Engineer: The target is a 2Fe-2S ferredoxin-type domain-containing protein from Flavobacteriales: MSDTKTTLTILVDEETHVIEMKPKQSVLEAALKNEIDAPYSCQGGVCSTCIARITEGKATMANNQILTDGEIAEGLILTCQAHPTTPTISIDYDDV

The starting nanobody, numbered sequentially like the target, is: EVQLVESGGGLVQAGGSLRLSCVASGISSKMKHAAWYRQPPGNERDWVATIAISRSHYADSVKGRFTVSRDNAKNTLYLQMNSLEPEDTATYYCWDVRKKIWGQGTLVTVSS

In silico complex, binder last:
């Protein structure tokens, strides 16, 4: 079992939330488990309803059939597929 | 309470066009982030298009034929559907991504 935790900061609907998550969770899963009202639909990487922008840190996506390379370079992620690779990560649902 | 009402569906011949509307009403009815889905007869509801704050995305099957747009002053989401094919036959739903609210649906039938 891993004690590794990532600090996740979420900006959504002009409110900032700070939670801890495990890198094995997706960003969306962590947000929902902490009762943060994050947007989603498919949870499979085949739509863009869970889109957000990374403002600090890095993440990888298990599946992405929607975002272009340019959008990824801007920092956009599908939070249902995104897993942090840094000890802290900040995301912004309001800048997409 | 917020309600979404779709309209503009109907019967159209293949190659034709339709424009769907989704009007949001109620307190805090702005649709900052919204989507269109469709449910073909006897099938699951499929994602069609999303309009976020500054960008839009489309399913591969509709790219180049469908355009999503929004008129914030009217709290209305639009889907312009061109070059319709029989495979586009479905009930079309709008979805408010932030409030997680579905509309009631509007039927589009594309005949060959």
């Amino acid at each position: 079992m891993s004690d590794t935790k990532t600090t996740l900061t979420i900006l959504v609907d002009e409110e900032t939330h700070v939670i801890e998550m495990k890198p094995k969770q997706s960003v969306l899963e962590a947000a929902l488990k902490n009762e943060i009202d994050a947007p989603y639909s498919c949870q499979g990487g085949v739509c863009s309803t869970c889109i957000a922008r990374i403002t600090e840190g890095k993440a990888t996506m298990a599946n992405n059939q929607i975002l272009t390379d340019g959008e990824i370079a801007e920092g956009l992620i599908l939070t249902c597929q995104a897993h942090p690779t840094t000890p802290t990560i900040s995301i912004d649902y309001d800048d997409v | 309470e917020v309600q979404l009402v779709e309209s503009g569906g109907g019967l159209v011949q293949a190659g034709g066009s339709l424009r769907l509307s989704c009007v949001a009403s109620g307190i805090s009815s702005k649709m900052k982030h919204a989507a269109w889905y469709r449910q073909p007869p006897g099938n699951e509801r499929d994602w069609v298009a999303t309009i976020a704050i500054s960008r839009s995305h489309y399913a591969d099957s509709v790219k180049g034929r469908f355009t999503v747009s929004r008129d914030n002053a009217k709290n209305t989401l639009y889907l312009q559907m061109n070059s319709l094919e029989p495979e586009d036959t479905a009930t079309y739903y709008c979805w408010d991504v932030r409030k997680k609210i579905w509309g009631q649906g509007t039927l589009v039938t594309v005949s060959s």

Analyst: Every structure and binding outcome here is a computational prediction, not an assay result.

Engineer: Before I order Ile53Leu, Ser54Lys and His57Asp in the binder, do they hurt binding?

Analyst: Yes, predicted binding suffers. Originally, binder Ile53 rests against target Asp94, binder Ser54 hydrogen-bonds to target Val96, and binder His57 to target Ser48 and Glu71. The variant has no reliable pose, so repulsion between the new aspartate and Glu71 is only a guess. The starting design remains the parent sequence, our best so far.

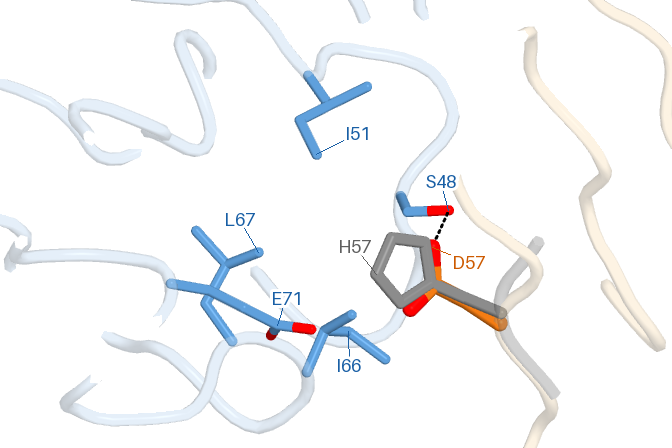
His57Asp is shown with the old side chain gray, the new one orange, and target Ser48, Ile66 and Glu71 blue. Throughout, dashed lines are the polar contacts of just the one model drawn; the description keeps to bonds found in a majority of the models.

Engineer: Is the Ala35Asp, Ser54Phe, Arg98Leu variant stronger or weaker than the parent sequence?

Analyst: Stronger, as modelled, so all three swaps carry forward. Binder Asp35 gains a hydrogen bond to target Thr49, and binder Phe54 lies against target Asp95 and Val96, keeping the backbone bond. Binder Leu98 gives up arginine's salt bridges to target Asp13 and Asp94, but binder Lys99 now pairs with that Asp13. No single swap can take the credit.

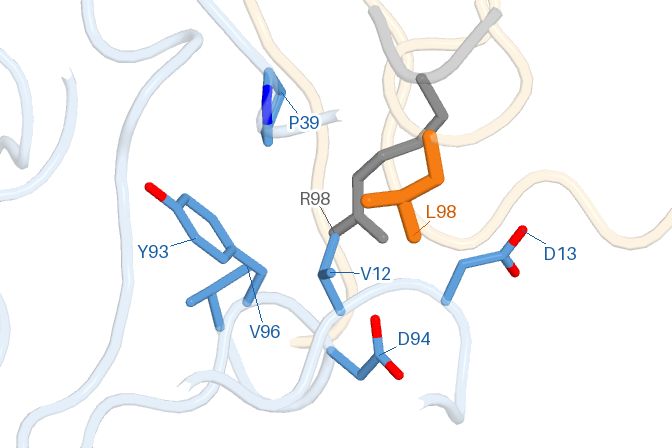
Arg98Leu is shown with target Asp13, Pro39, Tyr93 and Asp94.

Engineer: Predict the consequence of Phe54Ile, Leu98Ala and Lys100Gln for target engagement.

Analyst: Probably weaker engagement. Binder Ile54 keeps the backbone bond but loses the ring's packing, while binder Gln100 trades a salt bridge with target Asp37 for contact with target Tyr40. Lost packing and charge pairing may both matter.

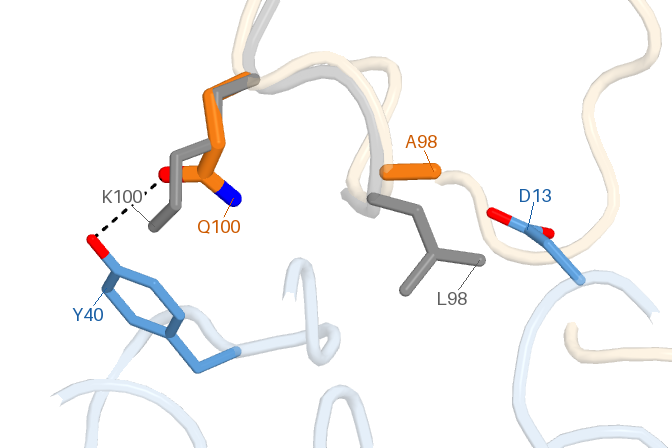
Lys100Gln and Leu98Ala are shown with target Asp13 and Tyr40.

Engineer: Would the nanobody bind better or worse after His33Ile, Arg55Leu and Trp95Asp?

Analyst: Far worse, by prediction. In the parent sequence, His33 and Trp95 touch target Thr49, and Arg55 forms salt bridges with the target's helical Glu71 and Glu74. Leucine cannot replace those bridges, but without a dependable pose the cause stays uncertain.

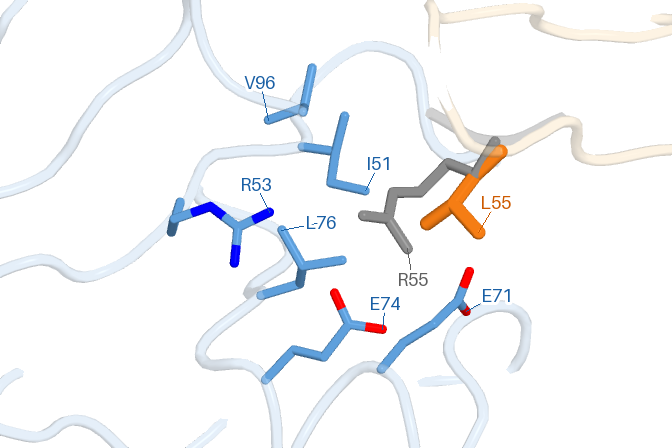
Arg55Leu is overlaid beside target Glu71, Glu74 and Leu76.

Engineer: Before Phe54Asp, Ser56Glu and His57Asp go on the order sheet, do they hurt binding?

Analyst: Yes, computed binding suffers badly. Binder Phe54 and His57 both contact the target beforehand, while Ser56 has no steady partner. The variant cannot be placed with confidence; plausibly, three added acids are unwelcome near target Glu71 and Asp95.

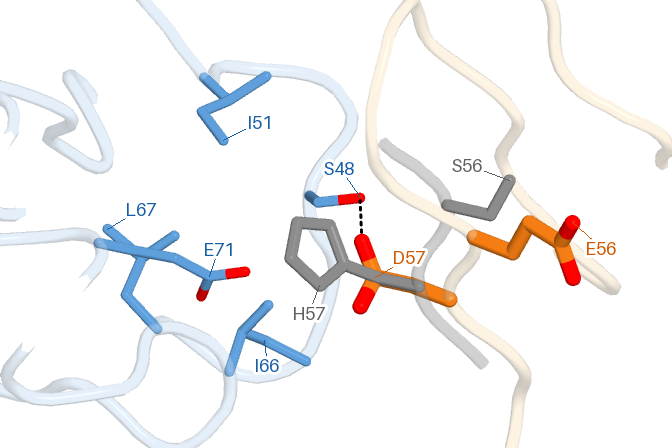
His57Asp and Ser56Glu are shown with target Ser48, Ile66 and Glu71.

Engineer: Do Asp35Ser, Ile53Phe and Arg55Glu make a stronger or weaker binder?

Analyst: Much weaker in the prediction, with no trustworthy pose. Reversing binder Arg55's charge could turn attraction to target Glu71 and Glu74 into repulsion. The other swaps may also disturb hydrogen bonds to target Thr49 and Val96.

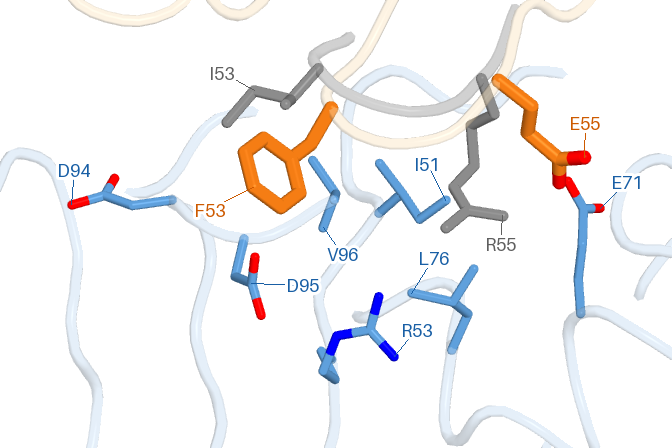
Arg55Glu and Ile53Phe are overlaid beside target Glu71, Asp94 and Val96.

Engineer: What do Lys32Arg, Asp35Leu and Arg55Asn mean for target engagement?

Analyst: Much weaker engagement is expected. Binder Arg32 gains a hydrogen bond to the backbone of target Asp94, but binder Leu35 cannot keep the one to target Thr49. Binder Asn55 still touches target Glu71, though both salt bridges disappear. The polar losses seem to outweigh the gains.

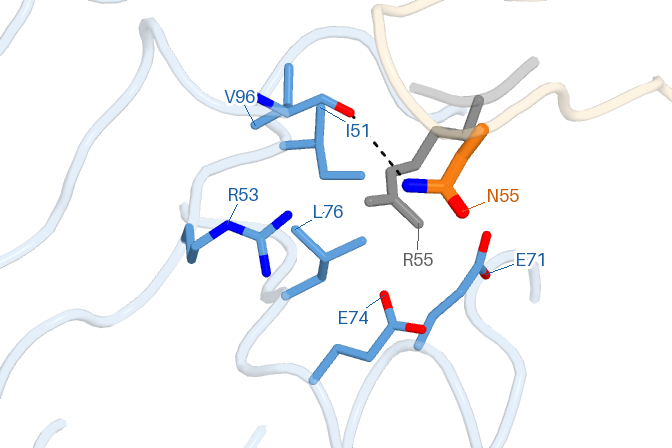
Arg55Asn is shown with target Glu71, Glu74 and Val96.

Engineer: Would binding be better or worse after Asp35Ala, His57Asp and Lys100Asn?

Analyst: Worse, according to the model. Binder Ala35 lets go of target Thr49, and binder Asn100 loses the salt bridge to target Asp37. Binder Asp57 holds target Ser48 but drops histidine's contacts with target Ile66 and Glu71. Any of these losses could contribute.

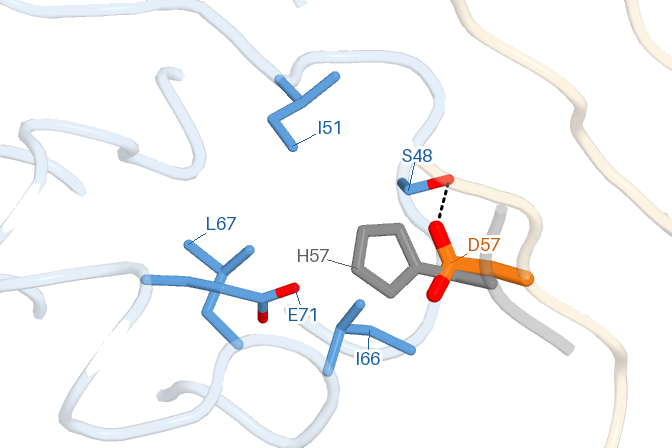
His57Asp is shown with target Ser48, Ile66 and Glu71.

Engineer: Before I order Thr50Lys alone, does it hurt binding?

Analyst: Yes, predicted binding drops. Binder Thr50 hydrogen-bonds to target Ser48, whereas lysine lies across target Ser48, Thr49 and Ile51 without that bond. Binder His33 also loses contact with target Thr49, suggesting that the long side chain disturbs its neighbours.

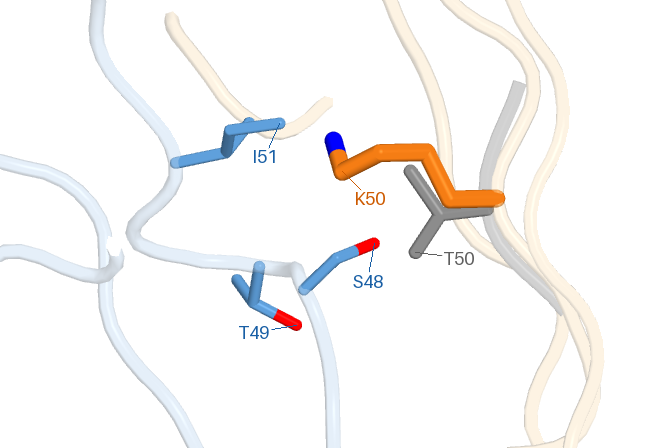
Thr50Lys is shown with target Ser48, Thr49 and Ile51.

Engineer: Is the Trp95Lys variant stronger or weaker than the parent sequence?

Analyst: Stronger, by prediction, and the swap is kept. The binder's tryptophan sits against target Thr49, while lysine only grazes target Tyr40, and binder Tyr37 gains packing against target Ser41. These contacts hardly explain the gain, though added positive charge may suit this acidic target.

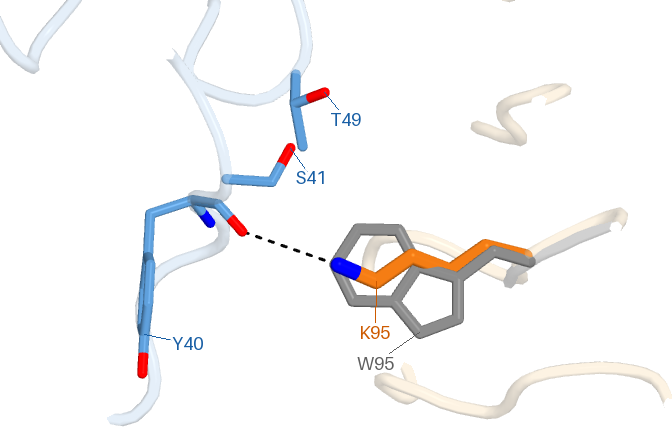
Trp95Lys is shown with target Tyr40, Ser41 and Thr49.

Engineer: Predict how His33Phe, Phe54Ser and His57Asp affect engagement.

Analyst: Probably far weaker engagement, and no convincing pose emerges. The swaps alter the binder's ring against target Thr49, remove its ring against target Asp95 and Val96, and replace its histidine bonded to target Ser48 and Glu71. This step cannot separate their effects.

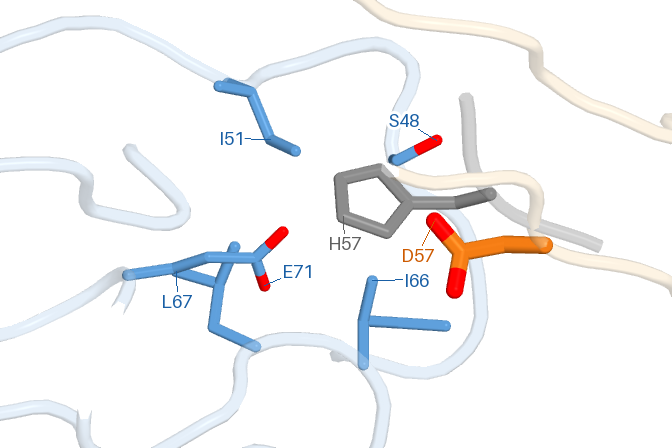
His57Asp is shown near target Ser48, Ile66 and Glu71.

Engineer: Would the nanobody bind better or worse after Thr50Gln?

Analyst: Neither, it is expected to be similar, so the parent sequence keeps threonine. Glutamine preserves hydrogen bonding to target Ser48 and reaches its backbone too, while binder Asp35 loses packing against target Thr49. A longer side chain seems tolerable when the Ser48 bond survives.

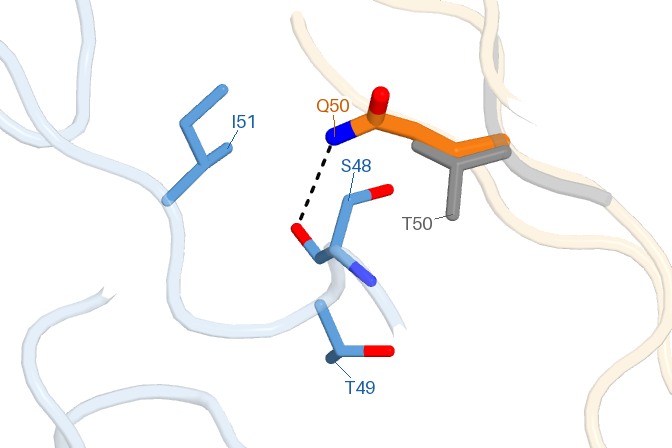
Thr50Gln is shown with target Ser48, Thr49 and Ile51.

Engineer: Before I order Phe54Leu, Val97Ala and Leu98Pro, do they hurt binding?

Analyst: Yes, modelled binding falls sharply. Binder Leu54 no longer reaches target Asp95, binder Ala97 loses target Thr49, and binder Lys99 loses its salt bridge to target Asp13. Binder Pro98 meets target Pro39 but may reshape the CDR3 loop, since proline restricts the backbone.

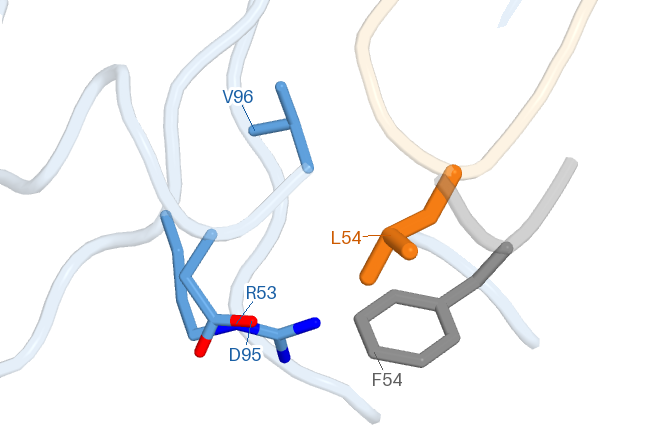
Phe54Leu is shown with target Arg53, Asp95 and Val96.

Engineer: Is Arg55Ser alone stronger or weaker than the parent sequence?

Analyst: Far weaker, as computed. Serine keeps the hydrogen bond to the backbone of target Val96 but loses the salt bridges to target Glu71 and Glu74 and the packing against target Leu76. This isolated swap suggests that arginine's reach and charge outweigh the cost of sitting near target Arg53.

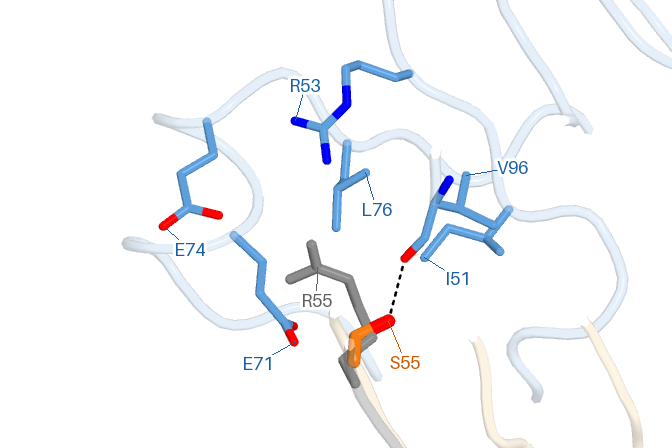
Arg55Ser is shown with target Arg53, Glu71, Glu74 and Leu76.

Engineer: What is the consequence of Asp35His, Thr50Asn and His57Ser for engagement?

Analyst: Much weaker engagement is predicted. In the parent sequence, Asp35 hydrogen-bonds to target Thr49, and both Thr50 and His57 to target Ser48. Changing all three may unravel that network, but the pose is too uncertain to tell.

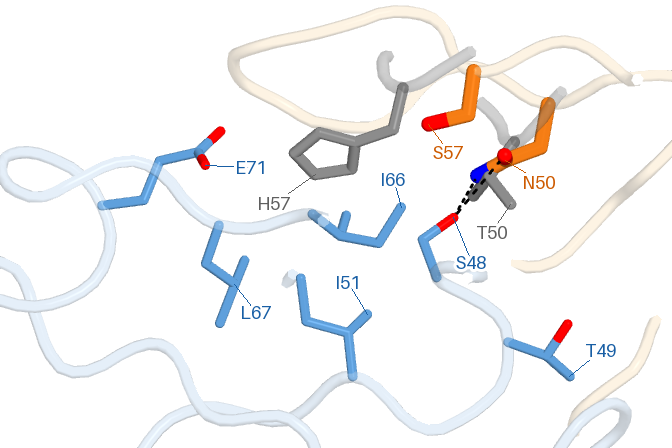
His57Ser and Thr50Asn are shown with target Ser48, Thr49 and Glu71.

Engineer: Would binding be better or worse after Asp35Thr, Leu98His and Lys99Tyr?

Analyst: Far worse, in the model. Binder Thr35 loses the hydrogen bond to target Thr49, binder His98 makes only glancing contact, and binder Tyr99 forfeits the salt bridge to target Asp13. Binder Tyr37 and Thr50 lose hydrogen bonds too, so the damage appears to spread.

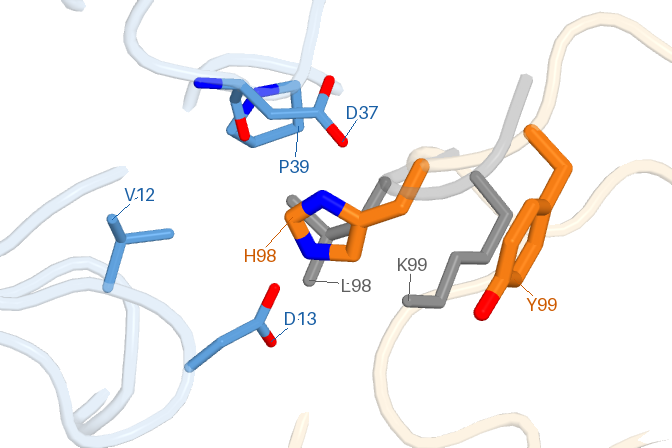
Leu98His and Lys99Tyr are shown with target Asp13 and Asp37.

Engineer: Before Thr50Asn, Arg55Met and Leu98Tyr go on the order sheet, do they hurt binding?

Analyst: Yes, predicted binding suffers. Binder Asn50 keeps the bond to target Ser48, and binder Tyr98 settles against target Val12 and Pro39. Binder Met55 still touches target Leu76 but cannot pair with the glutamates, and binder Lys99 loses target Asp13. Extra packing apparently fails to repay the missing salt bridges.

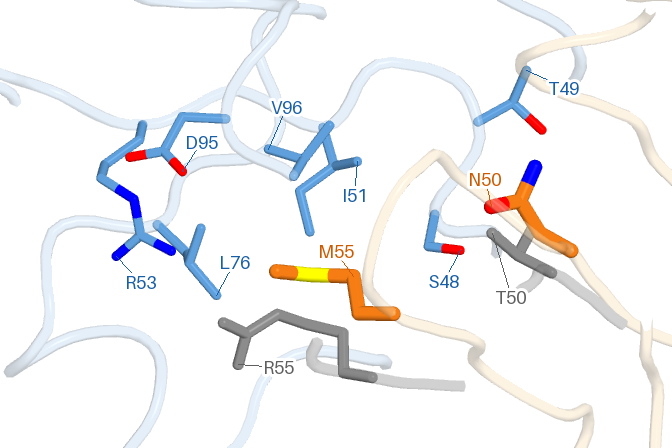
Arg55Met and Thr50Asn are shown with target Ser48, Leu76 and Val96.

Engineer: Does His33Phe alone make a stronger or weaker binder?

Analyst: Much weaker, by prediction, with no credible pose. Binder His33 rests against target Thr49, where a larger, nonpolar ring may not fit. This swap could by itself account for the earlier loss alongside Phe54Ser and His57Asp.

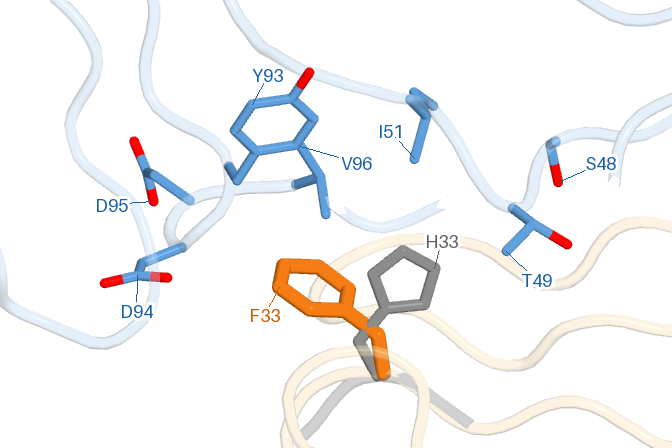
His33Phe is overlaid beside target Thr49, Tyr93 and Val96.

Engineer: Predict the consequence of Ile53Leu, Phe54Lys and Val97Glu for engagement.

Analyst: Probably stronger engagement, and all three are kept. Binder Leu53 gains a backbone hydrogen bond with target Val96. Binder Lys54 keeps its own and adds a salt bridge to target Asp95, despite nearby target Arg53. Binder Glu97 touches target Pro39 and Thr49 as valine does. Credit cannot be divided, but binder Leu53 and Lys54 also appear in the first step, which casts suspicion on His57Asp there, albeit in a different background.

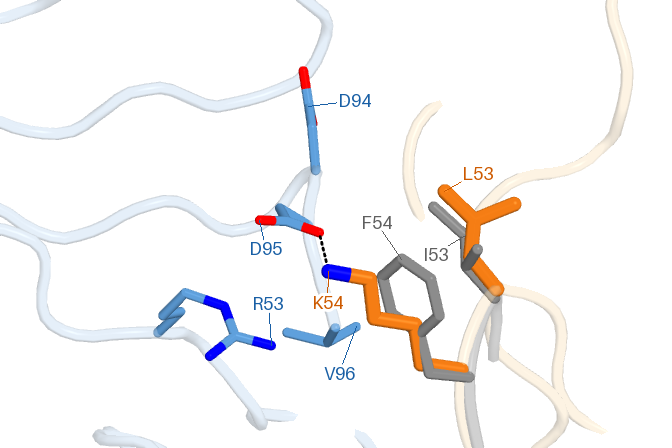
Phe54Lys and Ile53Leu are shown with target Arg53, Asp95 and Val96.

Engineer: Which design comes out best overall?

Analyst: That one, combining Ala35Asp, Ile53Leu, Ser54Lys, Trp95Lys, Val97Glu and Arg98Leu. It has a confidently modelled interface and is predicted to bind far better than the start: EVQLVESGGGLVQAGGSLRLSCVASGISSKMKHADWYRQPPGNERDWVATIALKRSHYADSVKGRFTVSRDNAKNTLYLQMNSLEPEDTATYYCKDELKKIWGQGTLVTVSS

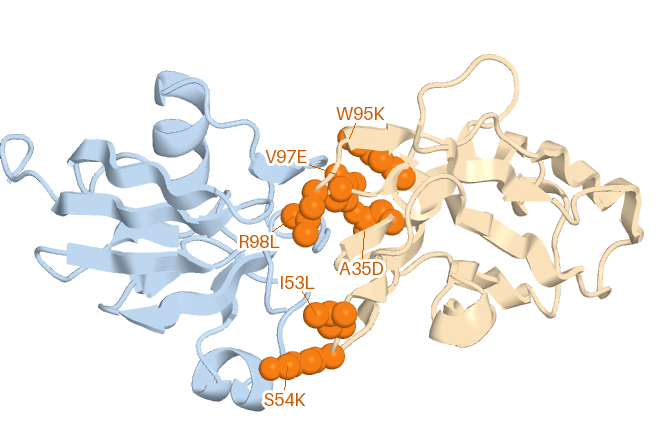
The final complex shows the target pale blue, the binder pale orange, and side chains differing from the start as orange spheres.

Engineer: What does this target want from a binder?

Analyst: The predictions favor positive side chains facing its acids, around a polar centre. Binder Arg55, reaching target Glu71 and Glu74, has the clearest support. Binder Lys32, Lys54, Lys99 and Lys100 pair with target Glu14, Asp95, Asp13 and Asp37 respectively, and lysine beats tryptophan at binder position 95.

At target Ser48 and Thr49, they favor binder His33 for packing, with Asp35, Tyr37, His57 and threonine or glutamine at 50 for hydrogen bonds. Binder positions 53 and 54 hold target Val96 through the backbone, while the binder's aromatic Trp47 covers target Cys47 and Ile66.

Single swaps argue against Phe33, Lys50 and Ser55 in the binder. Every variant replacing its Asp35 or His57 also fares worse, though always alongside other swaps. Acids need judging by position: binder Asp35 and Glu97 belong to the best design, but the predictions favor keeping negative charge away from target Glu71 and Glu74.